The target is the hydrogenase maturation factor HypA.

Target sequence: MHEYSIVASLIDLCEKEAKKHDAKAIKRLEIRVGRLSGIEIHFLEQCFDTFKEETICHDATLVVELCEVVLLCTSCHEQSVVSENHFICPKCHSEDVSMIGGQELHVKSIEIIEDVR

Starting nanobody, numbered sequentially along the chain: QLQLVESGGGLVQPGGSLRLSCEASGSTSSILLSAWYRQAPGKQRELVAWITSTGRTYYADSVKGRFTISRDNAKNTVYLQMNSLRPEDTAIYYCAADTIRNLLFVTHWGKGTPVTVSS

This is the structural model for those sequences.
């Protein structure tokens, strides 16, 4: 399961960041996921809730921002948000298009809880 | 730039053992997780095991108790010890490493090492 390794890697990153900053816990993890990334978001969220137990992320919230598919037409130079599996420019009907959005897998932010007095 | 090279595959009889190795070179400090995947002819690639940089491990149910993933940090090498091998374990085994660089999550893949379990 690819989502399993993604979640495990995200938790590993959070553990490293918590150690680096002497954090007490992780509060929130925000990621950006493209509609065409091949990631099933609901399953990813379930994996996170399962694997976060007994880690620095045990009380953390995973927040996922879904990113739409964006095409750049190389014929008419227009950018368009399109539905999945529709790789034709909606303005000039050219098939000469480049995908510039929709495949993201990015970490947006990690919020920590510091061990302060 | 991260490179992954697998070795240790081969032909083995049922019940036998093999140890696969995956040597990493380049930007090895960016690795969050190292994994073994396998792909049998006509099937989709499936996760076998992973080990995180902090030492957490996971095993697929089909290999739990028979396979062991481990890491030697001095050699930048991840191992998969495969015991009690079965014909169903026949596949090309791929090493993978998950990294993060400039907030971008990237999975790197080796070229694979074939394993055949046959009488």

All structures and binding effects here are computed predictions, not laboratory measurements.

## Step 1: I100Y

Q: Binder Ile100, in CDR3, rests against target Leu13 and Val107. Is predicted binding diminished in the I100Y variant?

A: Yes, diminished, so the starting design remains the current lead. Tyrosine touches the same residues, but binder Leu103 loses its backbone hydrogen bond to target Val107. The larger ring may displace the loop.

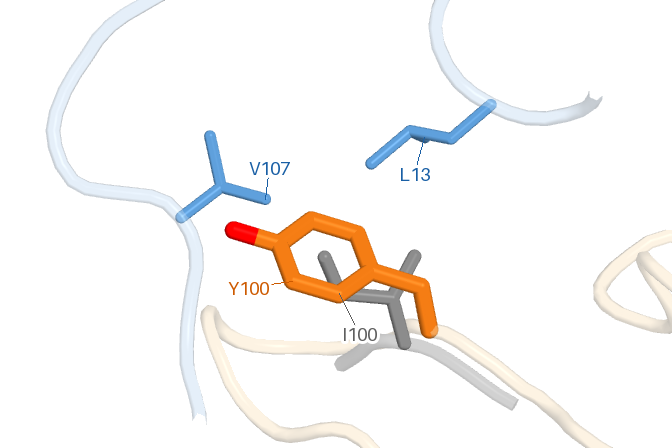
I100Y beside target Leu13 and Val107, with the old side chain gray, the new one orange and target residues blue. The close-ups each come from a single predicted structure, whose polar contacts are dashed; only those that persist from model to model count as bonds in the text.

## Step 2: W50P

Q: In CDR2, binder Trp50 covers Ser5 and Ala8 on a target helix. What is the expected affinity change for W50P?

A: A large decrease, so Trp50 stays. No reliable bound structure emerges. Proline probably removes a broad packing surface and may distort the binder's backbone.

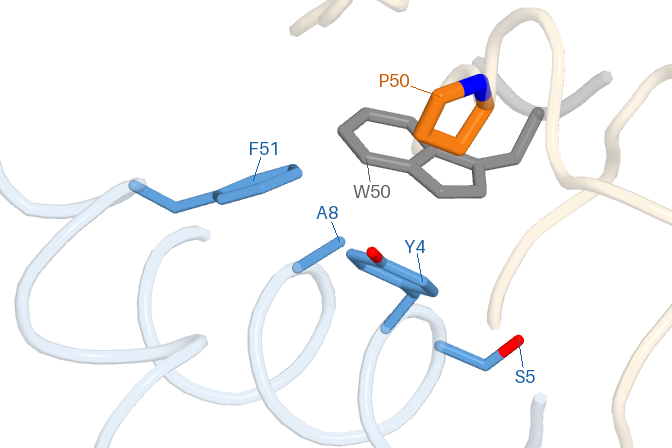
W50P with target Tyr4, Ser5, Ala8 and Phe51.

## Step 3: S53Y

Q: Binder Ser53, in CDR2, hydrogen-bonds to target Asp12 and Lys16. Is S53Y predicted to make the binder stick better?

A: No, predicted binding is far worse, and Ser53 is kept. The variant cannot be placed with confidence; tyrosine is likely too long to recreate serine's close hydrogen bonds.

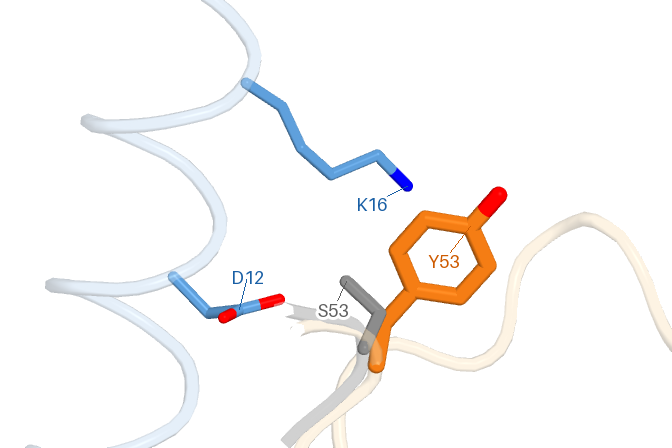
S53Y with target Asp12 and Lys16.

## Step 4: T54R

Q: Binder Thr54, also in CDR2, hydrogen-bonds to target Asp12 and Glu15. True or false: T54R weakens predicted binding.

A: True, so Thr54 stays. Arginine keeps the backbone bond to Asp12 and forms a salt bridge with Glu15, but CDR3 loses some packing against target Ser9 and His106. Accommodating the long side chain may cost more than the charge pair returns.

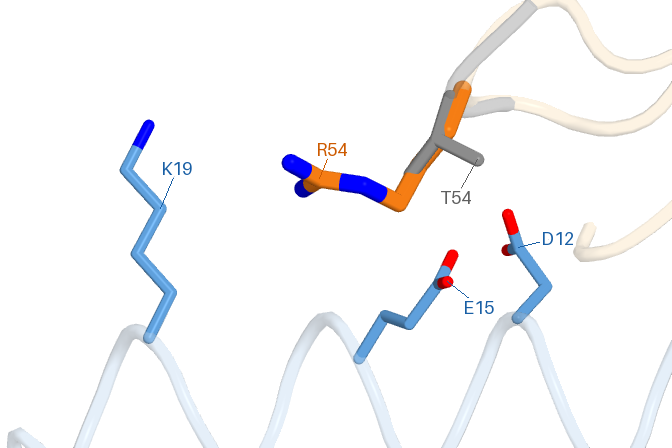
T54R with target Asp12, Glu15 and Lys19.

## Step 5: F105H

Q: Binder Phe105, in CDR3, touches target Ile6, Ser9 and Leu105, pairing backbones with the last. Would swapping the current lead for F105H improve predicted binding?

A: No, it is a large setback and is dropped. There is no trustworthy pose to inspect, but polar histidine probably suits this largely hydrophobic patch poorly.

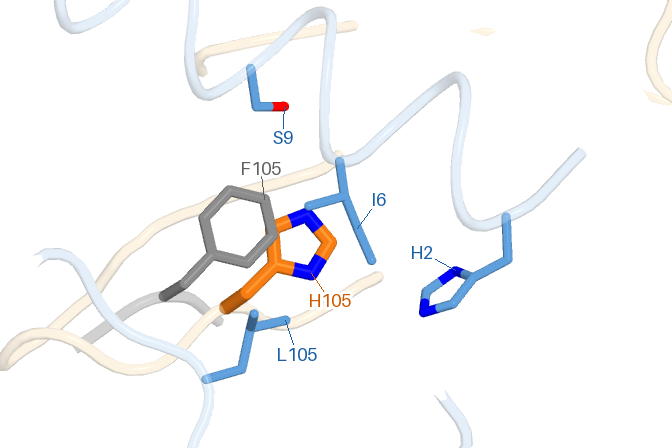
F105H with target His2, Ile6, Ser9 and Leu105.

## Step 6: L103I

Q: Binder Leu103, in CDR3, shares a backbone hydrogen bond with Val107 on a target strand. Does L103I diminish predicted binding?

A: No, it is about the same, and Leu103 stays. Isoleucine keeps that bond and leans on target His106 and Val107, while some neighboring contacts shift. A backbone interaction plausibly tolerates either side chain.

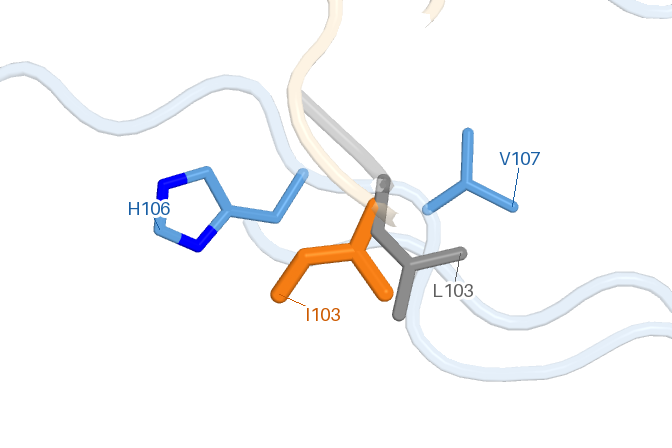
L103I with target His106 and Val107.

## Step 7: F105L

Q: The ring of binder Phe105 lies against target Ile6, Ser9 and Leu105. What affinity change is expected for F105L?

A: An increase, making this the current lead. Leucine keeps the packing and backbone bond with target Leu105 and trades Ile6 and Ser9 for Leu10. Binder Asp98 loses its hydrogen bond to target Ser5. A smaller, branched hydrophobic group seems to fit better between helix and strand.

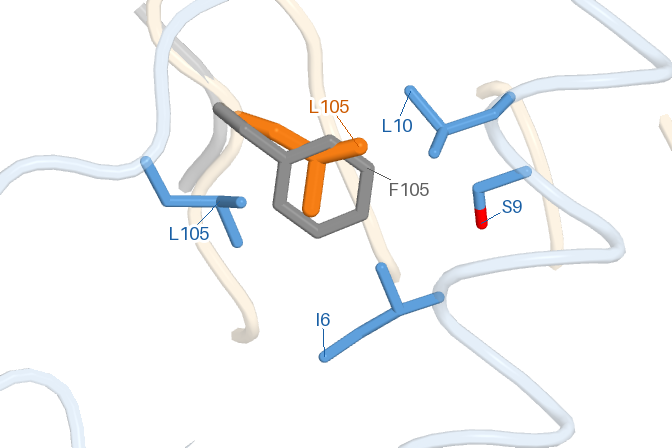
F105L with target Ile6, Ser9, Leu10 and Leu105.

## Step 8: L104E

Q: Binder Leu104, in CDR3, sits against target His106. Does L104E make the modelled binder stick better?

A: Yes, predicted binding improves, and L104E joins F105L in the current lead. Glutamate still touches His106 and no new bond appears, so the contacts leave the gain unexplained. The position may simply prefer a polar residue.

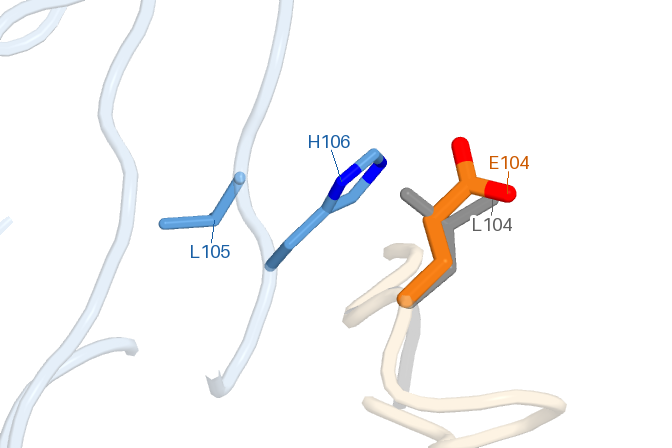
L104E with target Leu105 and His106.

## Step 9: T54N

Q: Binder Thr54 offers hydrogen bonds to target Asp12 and Glu15. True or false: T54N makes a weaker binder in the predictions.

A: False; predicted binding barely shifts, and Thr54 stays. Asparagine, also compact and polar, bonds to the same partners, which likely explains the tie.

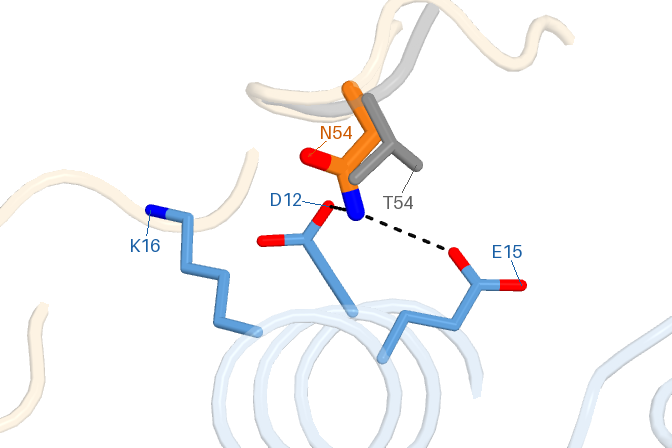
T54N with target Asp12, Glu15 and Lys16.

## Step 10: L105F

Q: Binder Leu105 nestles against target Leu10 and Leu105. Would exchanging the current lead for L105F improve computed binding?

A: No, a setback, so leucine remains. Phenylalanine regains target Ile6 and Ser9, while binder Thr107 loses a hydrogen bond to target His2. Leucine appears to fit better whether binder position 104 holds leucine or glutamate.

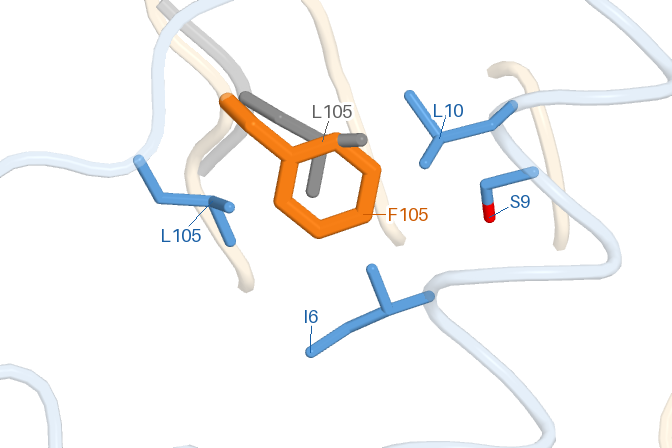
L105F with target Ile6, Ser9, Leu10 and Leu105.

## Step 11: L33F

Q: Binder Leu33, in CDR1, meets the target helix at Ser5, Ala8 and Ser9. Is predicted binding diminished by L33F?

A: Yes, greatly, and the replacement is discarded. No dependable complex is predicted. These small target residues probably let the helix approach too closely to leave room for a ring here.

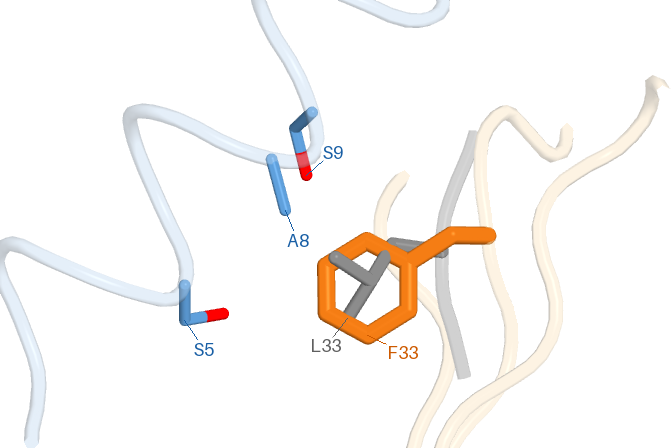
L33F with target Ser5, Ala8 and Ser9.

## Step 12: R56Y

Q: Binder Arg56, in CDR2, forms a salt bridge with target Glu15. How is affinity expected to change with R56Y?

A: A decrease is predicted, so Arg56 stays. Tyrosine finds no lasting contact with the target, and losing the charge pair is the likely cost.

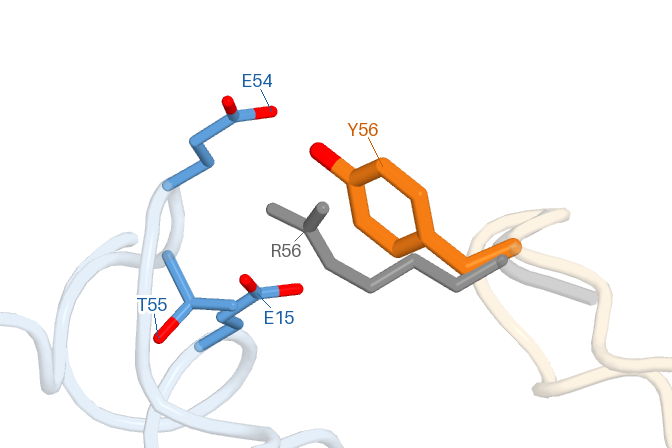
R56Y with target Glu15, Glu54 and Thr55.

## Step 13: D98I

Q: Binder Asp98, in CDR3, touches and hydrogen-bonds to target Ser9. Is D98I expected to make the binder stick better?

A: Yes, predicted binding improves, and D98I enters the current lead. Isoleucine gives up the hydrogen bond but fits against target Ser5, Ile6 and Ser9, while binder Leu33 loses touch with Ser9. Hydrophobic packing probably serves better here than a partly buried charge.

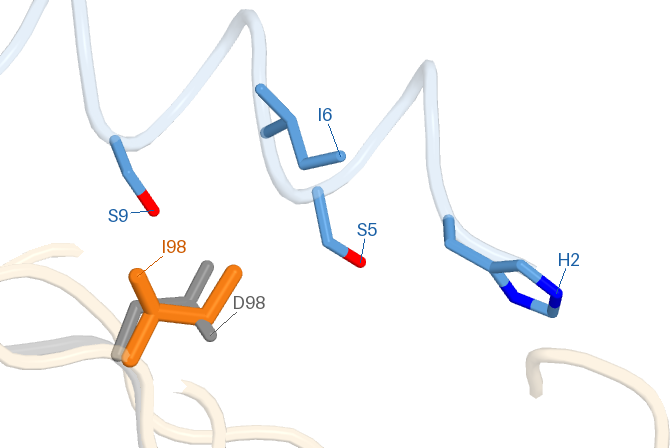
D98I with target His2, Ser5, Ile6 and Ser9.

## Step 14: T54V

Q: Binder Thr54 still hydrogen-bonds to target Asp12 and Glu15. True or false: T54V lowers predicted affinity.

A: False; it hardly moves, and Thr54 is retained. Valine loses the side-chain hydrogen bonds but touches Asp12 and keeps the backbone bond to it. Compact size seems to matter more than the hydroxyl.

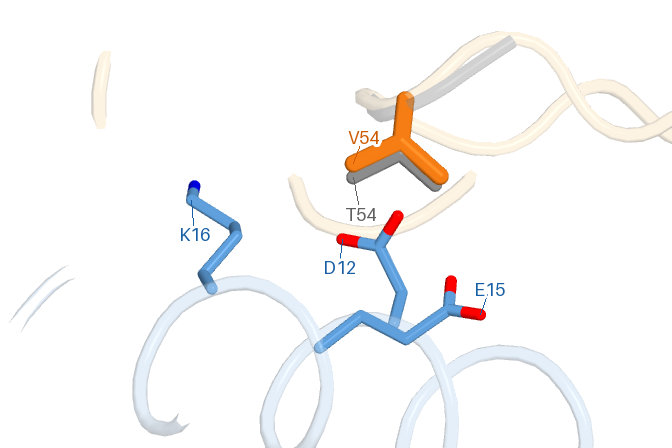
T54V with target Asp12, Glu15 and Lys16.

## Step 15: E104R

Q: Binder Glu104 lies alongside target His106. Would trading the current lead for E104R improve predicted binding?

A: No, it is a lateral change, so Glu104 stays. Arginine also touches His106. Tolerance of either charge suggests that polarity matters more than a specific charge pair.

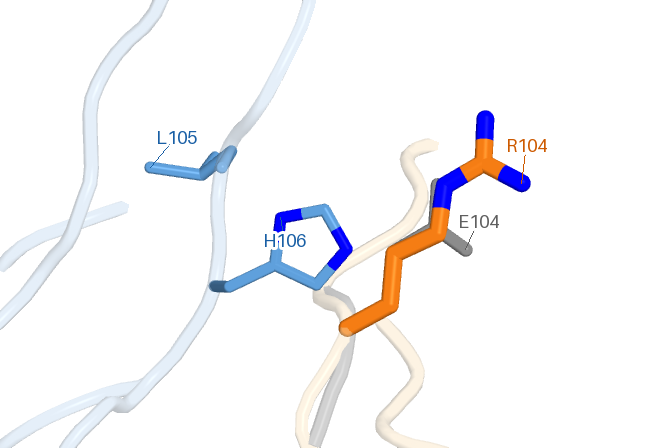
E104R with target Leu105 and His106.

## Step 16: I100V

Q: In the current lead, binder Ile100 contacts target Leu13. Is modelled binding diminished in the I100V variant?

A: No, it is essentially unchanged, and Ile100 is kept. Valine still reaches Leu13, so a shorter branched side chain apparently suffices.

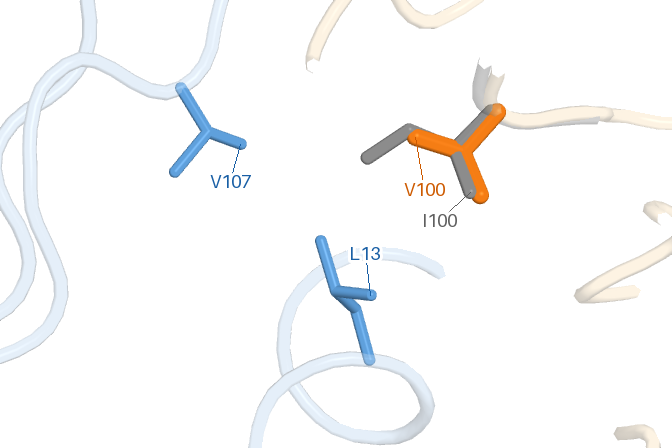
I100V with target Leu13 and Val107.

## What HypA wants from a binder

The best design carries D98I, L104E and F105L and is predicted to bind far better than the start.

Final sequence: QLQLVESGGGLVQPGGSLRLSCEASGSTSSILLSAWYRQAPGKQRELVAWITSTGRTYYADSVKGRFTISRDNAKNTVYLQMNSLRPEDTAIYYCAAITIRNLELVTHWGKGTPVTVSS

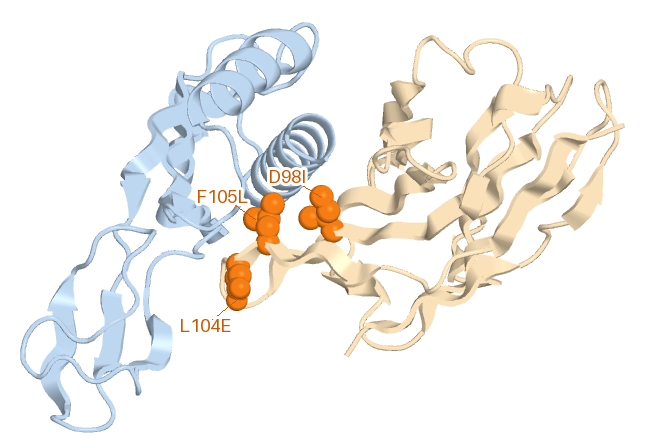
The final complex, with the target pale blue, the binder pale orange and side chains that differ from the start as orange spheres.

The predictions favor aliphatic side chains in CDR3: Ile98 against target Ser5, Ile6 and Ser9, isoleucine or valine at 100 against target Leu13, and leucine at 105 against target Leu10 and Leu105. Binder positions 103 and 105 pair backbones with the target strand, while 104, between them, does well with either glutamate or arginine.

Along the helix, they favor keeping binder Leu33 and Trp50 over target Ser5 and Ala8. Target Asp12 is well served by binder Ser53 and a compact residue at 54, and target Glu15 by the positive charge of binder Arg56. Framework Tyr37 and Leu47 and CDR2 Tyr58 also touch the target but are untested.

The predictions argue against phenylalanine at binder position 33, proline at 50, tyrosine at 53, 56 or 100, arginine at 54, aspartate at 98, leucine at 104, and phenylalanine or especially histidine at 105.